# A minibinder on the basic surface of a cytochrome c domain

The surface covered by this binder was a stretch of loops and adjoining helices, rich in lysine and interspersed with a few nonpolar side chains. It belonged to a cytochrome c domain-containing protein from a Nitrospirota bacterium. The binder, 92 residues long, met it through helix 3, helix 4 and the loop between them. Every structure and binding effect described here was computed, not measured.

Target sequence: MKKLMFGLVLMLCFSFTASADDVKNGEAIFHKKCKACHRLTDGTKVGPGLLGVTKRRSMEWLHRWLQNPKGMIKSGDPIAVALKKKYKKTMRKLKEMQTEQNRKDIIAFLKQNDSAL

Starting binder: SLSEEERRERLGDAVQDFSRYLRRAMRRGGVSARRRRMMRRALRLLRQMRQHPDRPSARRSIFRIIDVFDEDDEEDDEEAFDHELRILLILN

Each trial made one substitution in the current lead, meaning the best design up to that point, and was judged against it.

## Trial 1: Asp82→Gly

Asp82→Gly was a large predicted regression from the starting design. In binder helix 4, Asp82 had formed a salt bridge with target Lys33. The variant had no reliable pose, so its contacts could not be assigned. Glycine removes the charge and also tends to destabilize helices, and either effect may have contributed. Asp82 was retained.

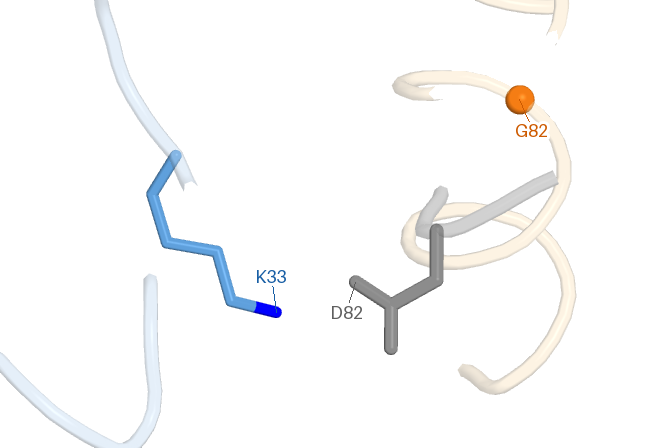
Asp82→Gly beside target Lys33, with the variant laid onto the earlier pose, the old side chain in gray, the new residue in orange and the target in blue. Each close-up shows one of several predicted models, with close polar atoms joined by dashes; the description keeps to bonds found in a majority of the models.

## Trial 2: Leu88→Val

The computed effect of Leu88→Val on binding was unfavorable. Leu88, in binder helix 4, had rested against target Ala36, and the variant could not be placed with confidence. Valine is shorter and less suited to a helix, so it may have failed to reach the small alanine side chain or to support the local fold. Leucine stayed.

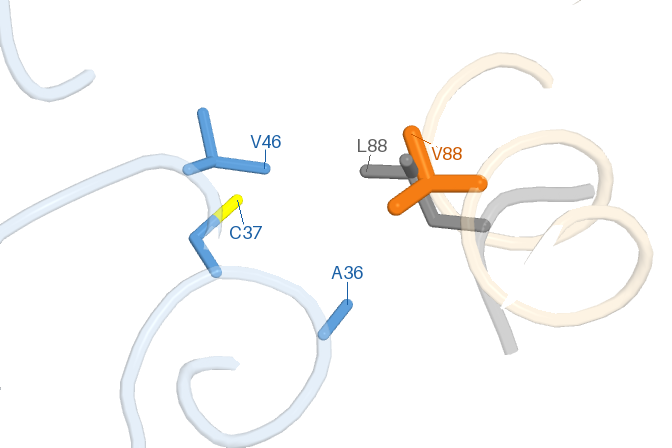
Leu88→Val with target Ala36, Cys37 and Val46.

## Trial 3: Phe81→Thr

For the Phe81→Thr variant, predicted affinity rose. The phenylalanine in binder helix 4 had lain against target Arg92 and Leu94, whereas threonine touched only Arg92. Elsewhere, binder Asp70 gained a salt bridge with target Arg92, binder Glu75 gained one with target Lys93, and the backbone of binder Asp73 hydrogen-bonded to target Lys74. The smaller side chain plausibly let these polar groups settle together. This variant became the current lead.

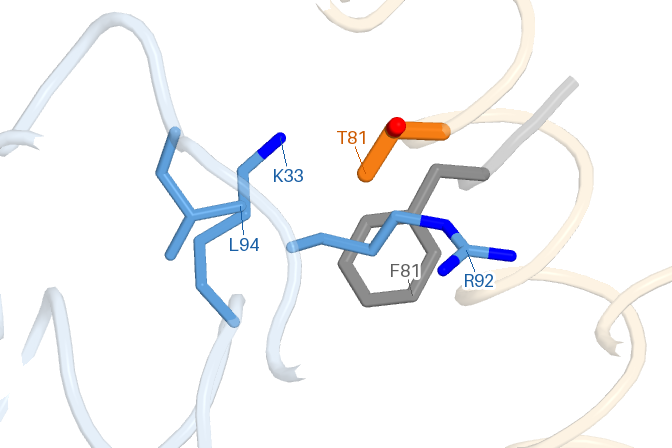
Phe81→Thr with target Lys33, Arg92 and Leu94.

## Trial 4: Leu85→Tyr

In the Leu85→Tyr variant, the modelled interaction was weakened. Leucine in binder helix 4 had packed against target Lys33. Tyrosine also reached target Arg92 and Leu94, and binder Asn92 gained a hydrogen bond to target Lys45. However, binder Ile66 lost its contact with target Lys89, and binder Leu89 with target Ala36. The ring may have disturbed the fit on either side, and it was not kept.

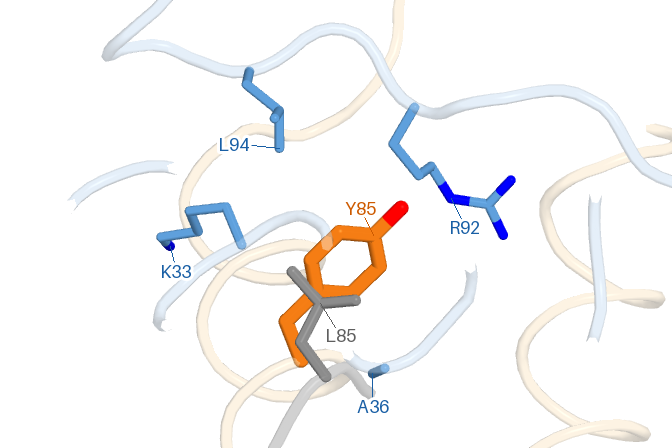
Leu85→Tyr with target Lys33, Ala36, Arg92 and Leu94.

## Trial 5: Ile66→Met

Ile66→Met was a predicted improvement on the current lead. Both residues, in binder helix 3, packed against target Lys89 and hydrogen-bonded through their backbone to target Arg92, so the contacts did not explain the gain. Flexible, unbranched methionine may have fitted better along the lysine's hydrocarbon stem. It was carried forward with Thr81.

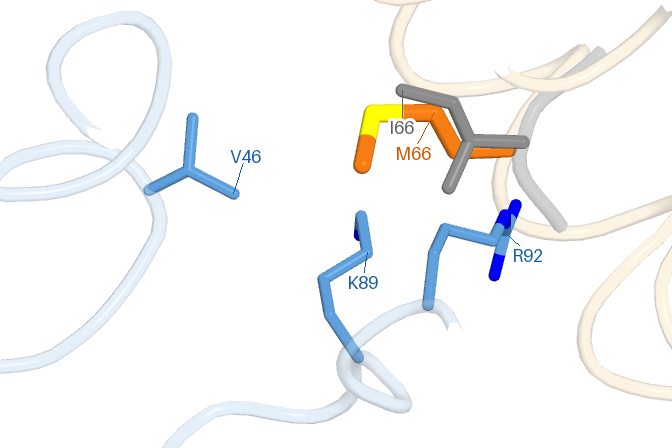
Ile66→Met with target Val46, Lys89 and Arg92.

## Trial 6: Asp70→Gln

Asp70→Gln had an unfavorable effect on predicted binding. The aspartate in binder helix 3 had formed salt bridges with target Lys84 and Arg92. Glutamine kept the packing on target Lys89 and Thr90 and hydrogen-bonded to Lys84 and Thr90, but the salt bridges disappeared, as did the backbone bond from binder Met66 to Arg92. Neutral hydrogen bonds apparently could not replace the charge, and Asp70 stayed.

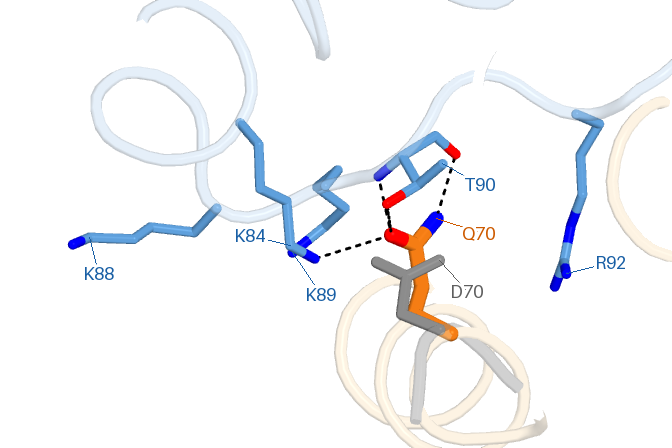
Asp70→Gln with target Lys84, Lys89, Thr90 and Arg92.

## Trial 7: Asp72→Glu

With Asp72→Glu, computed affinity stayed about level. This binder loop residue had hydrogen-bonded through its backbone to target Lys70, which the glutamate only grazed. Binder Glu75 also lost its salt bridge with target Lys93, and binder Asp76 its bond to that lysine's backbone. These loop contacts seemed to contribute little, and the current lead was unchanged.

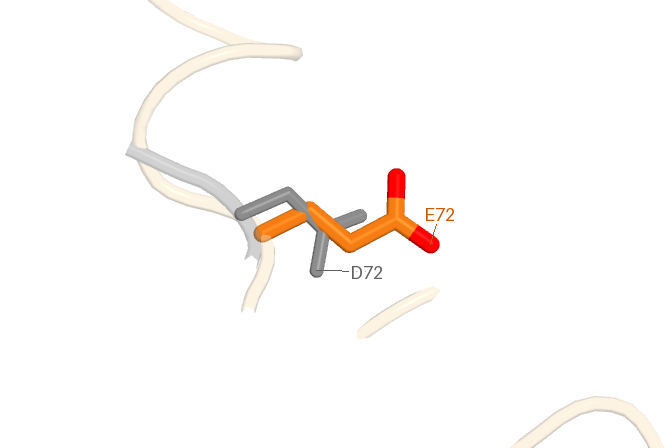
Asp72→Glu, with no target residue close enough to be drawn.

## Trial 8: Phe69→Gln

In the Phe69→Gln variant, the predicted interaction was essentially preserved. Phenylalanine in binder helix 3 had only brushed target Lys70 and Arg92. Glutamine packed against Arg92 and made a backbone hydrogen bond to Lys70. The ring therefore appeared dispensable, but the added contacts brought no clear benefit, and the substitution was not adopted.

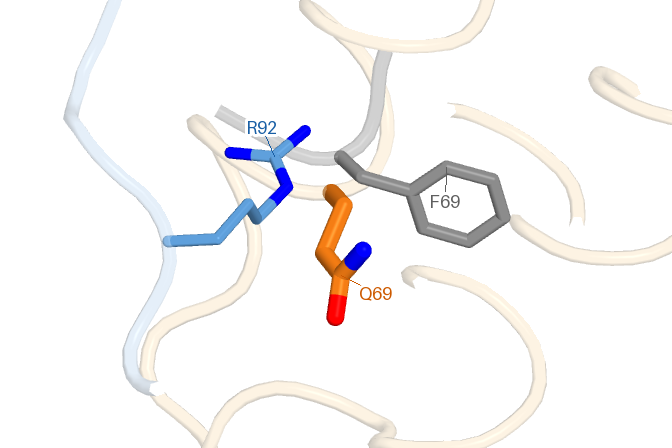
Phe69→Gln beside target Arg92.

## Trial 9: Glu75→Ala

Glu75→Ala brought no appreciable predicted change from the current lead. Alanine in the binder loop gave up the salt bridge with target Lys93 and found no lasting partner. Binder Asp76 also lost its links to target Lys70 and the Lys93 backbone. Ion pairs on a loop often compete with water, which may explain their small value here. Glu75 remained.

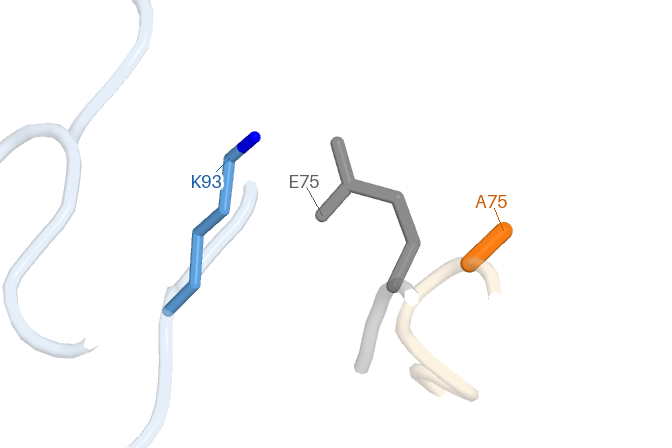
Glu75→Ala beside target Lys93.

## Trial 10: Asp76→Tyr

The modelled effect of Asp76→Tyr on binding was neutral. Aspartate in the binder loop had paired with target Lys70, packed against target Lys93 and hydrogen-bonded to the Lys93 backbone. Tyrosine kept only the packing and bonded instead to the backbone of target Lys95, while the backbone of binder Asp70 gained a bond to target Lys70. The position evidently tolerated a neutral ring, but the current lead stood.

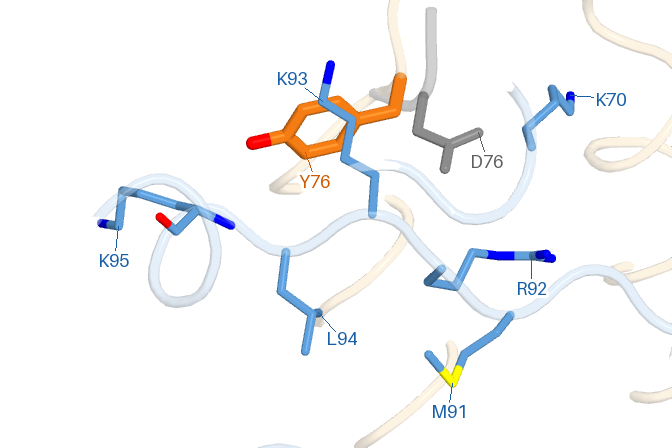
Asp76→Tyr with target Lys70, Lys93 and Lys95.

## Trial 11: Asp76→Glu

For the Asp76→Glu variant, expected affinity held roughly steady. The longer acid kept the packing and backbone hydrogen bond at target Lys93 but lost the salt bridge with target Lys70. As with tyrosine, that bridge seemed expendable. The substitution was not carried forward.

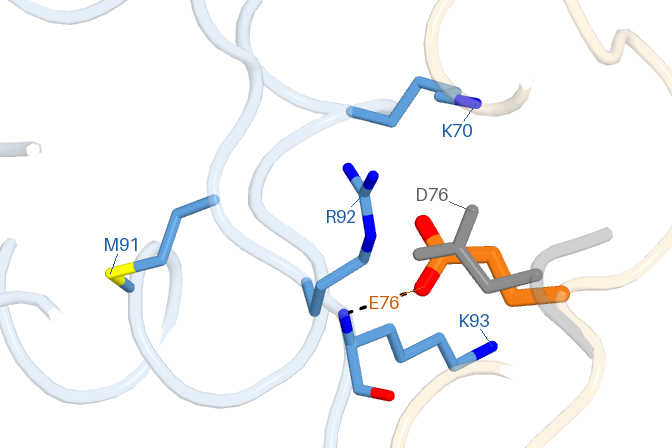
Asp76→Glu with target Lys70, Arg92 and Lys93.

## Trial 12: Glu84→Trp

With Glu84→Trp, the computed interaction was weakened. In binder helix 4, a salt bridge with target Arg92 gave way to packing against it. The arginine lost its bonds to binder Asp70 and the Met66 backbone, and engaged binder Asp76 and the Phe69 backbone instead. Binder Asp70 gained a hydrogen bond to target Thr90. The bulky indole may have forced a poorer arrangement around the arginine, and Glu84 was kept.

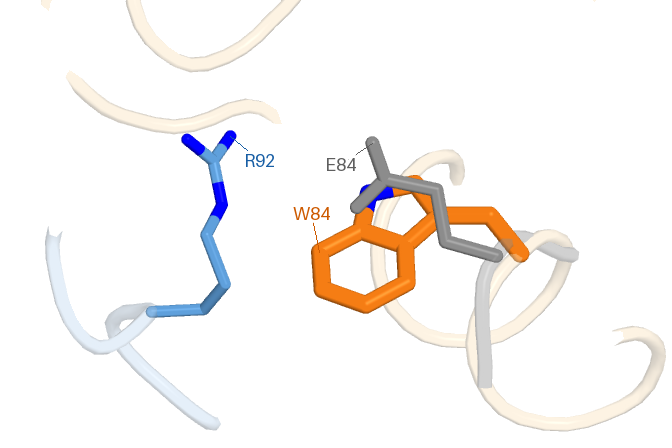
Glu84→Trp beside target Arg92.

## Trial 13: Glu78→Tyr

Glu78→Tyr was computed to improve on the current lead. Glutamate in binder helix 4 had packed against target Lys95 without forming a salt bridge. Tyrosine spread across target Lys93, Leu94 and Lys95, and its ring probably suited the leucine and the nonpolar stems of the lysines. Target Lys93 switched its salt bridge from binder Glu75 to Asp76, which lost its bonds to target Lys70 and the Lys93 backbone. Tyr78 joined Met66 and Thr81 in the current lead.

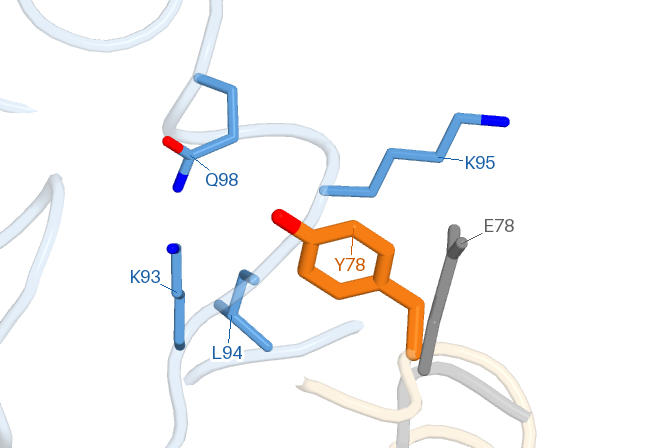
Glu78→Tyr with target Lys93, Leu94, Lys95 and Gln98.

## Trial 14: Phe63→Asn

Phe63→Asn had little effect on predicted binding. The ring in binder helix 3 had packed against target Val46 and Lys89, whereas asparagine offered a hydrogen bond to Lys89. Either the polar contact compensated for the packing or neither mattered much. Phe63 stayed.

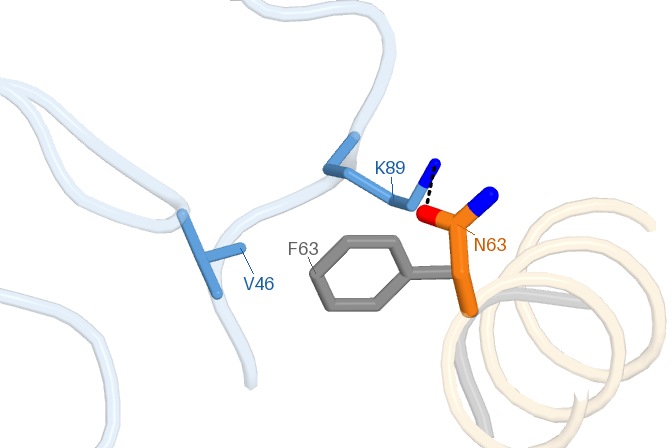
Phe63→Asn with target Val46 and Lys89.

## Trial 15: Glu84→Val

For the Glu84→Val variant, modelled affinity remained about level. Valine made no persistent target contact, and target Arg92 lost its bonds to binder residue 84, Asp70 and the Met66 backbone. Binder Phe69 now packed on the arginine, the backbone of binder Asp73 bonded to target Lys74, and binder Glu75 replaced Asp76 as the partner of target Lys93.

Tryptophan had broken the same bonds to Arg92, so its predicted penalty more likely came from bulk than from lost charge. The current lead kept glutamate.

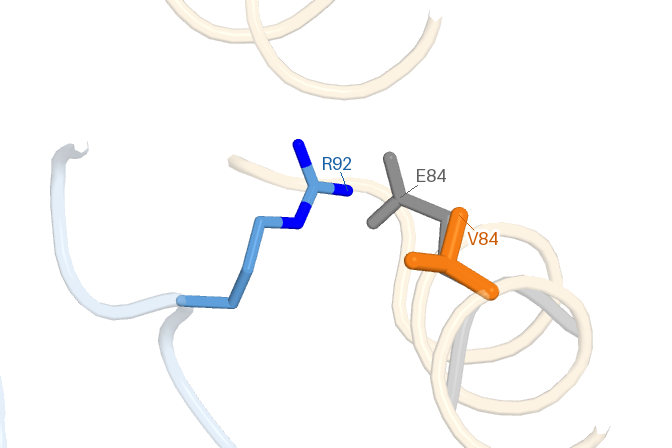
Glu84→Val beside target Arg92.

## Trial 16: Asp76→Glu

When Asp76→Glu was tried with Tyr78 present, the predicted interaction was again preserved. Binder Asp76 now both packed against target Lys93 and formed a salt bridge with it, and glutamate retained only the packing. This bridge seemed as dispensable as the earlier one to target Lys70. The current lead was unchanged.

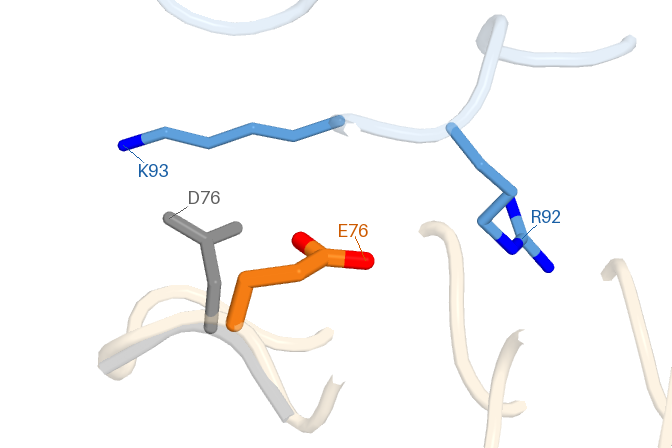
Asp76→Glu with target Arg92 and Lys93.

## Trial 17: Asp76→Asn

Asp76→Asn made no clear predicted difference from the current lead. Asparagine, similar in size but uncharged, kept the packing against target Lys93 without the salt bridge. Every residue tried at this loop position had shared that packing, and neither charge nor size appeared decisive. Aspartate remained.

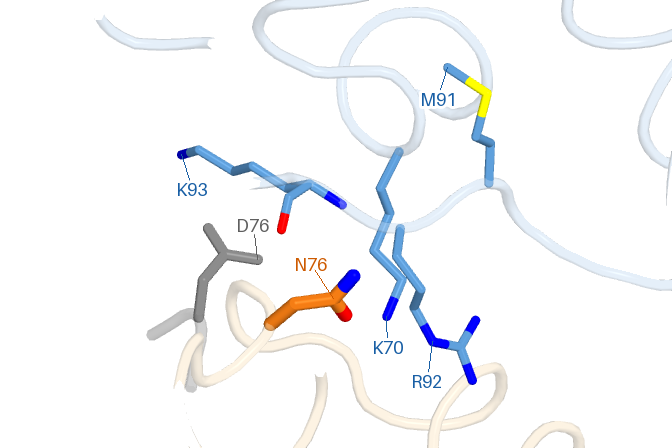
Asp76→Asn with target Lys70, Arg92 and Lys93.

## Trial 18: Asp70→Tyr

The predicted effect of Asp70→Tyr on binding was unfavorable. Tyrosine packed against target Lys70 and Thr90 and kept its backbone bond to Lys70, but lost the salt bridges with target Lys84 and Arg92 and the bond to the Thr90 backbone. Binder Met66 and Asp67 lost hold of target Lys89, and binder Asn92 of target Lys45. New salt bridges from binder Asp73 to target Lys70 and Lys74 did not compensate. As with glutamine, the site seemed to miss a compact acid, and Asp70 was retained.

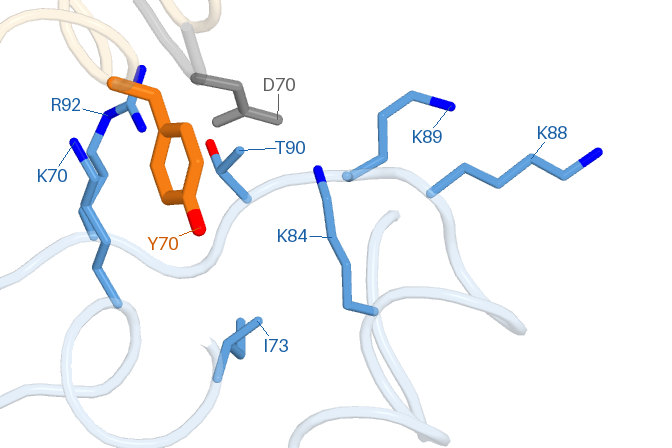
Asp70→Tyr with target Lys70, Lys84, Lys89, Thr90 and Arg92.

## The final design

The best design was the lead from trial 13, carrying Ile66→Met/Glu78→Tyr/Phe81→Thr. It was predicted to bind far better than the starting design, and its interface was modelled with confidence.

Final binder: SLSEEERRERLGDAVQDFSRYLRRAMRRGGVSARRRRMMRRALRLLRQMRQHPDRPSARRSIFRIMDVFDEDDEEDDYEATDHELRILLILN

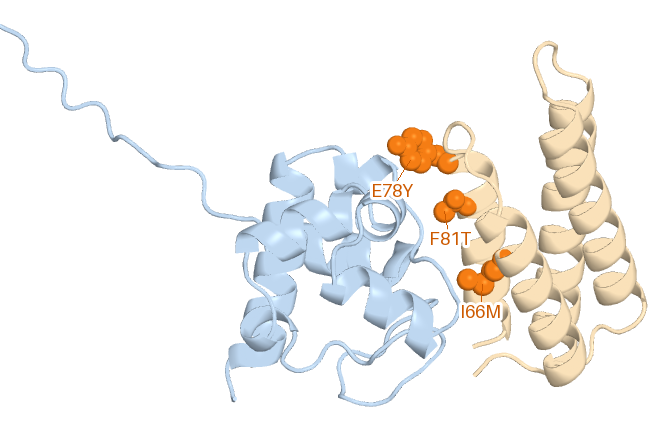
The final complex, with the target in pale blue, the binder in pale orange and the side chains that differ from the start as orange spheres.

## What the target wants from a binder

The predictions favored acids at particular helical positions: binder Asp70 between target Lys84 and Arg92, and Asp82 opposite target Lys33, although only glycine was tried in place of the latter. Binder Asp67 also paired with target Lys89 but was never varied.

They also favored side chains fitted to the nonpolar parts of this charged surface. These were methionine at binder position 66 along target Lys89, tyrosine at 78 across target Lys93, Leu94 and Lys95, and a small threonine at 81 beside target Arg92. Leucine was preferred at binder positions 85 and 88, near target Lys33 and Ala36.

The choices to avoid, by these predictions, were glycine at binder position 82, valine at 88, neutral replacements at 70, and large rings at 81, 84 and 85, all within reach of target Arg92. Binder positions 63 and 69 and loop positions 72, 75 and 76 tolerated the substitutions tried without gaining from them. On so basic a surface, the predictions rewarded well-placed charge and a good fit, while additional contacts alone were a poor guide.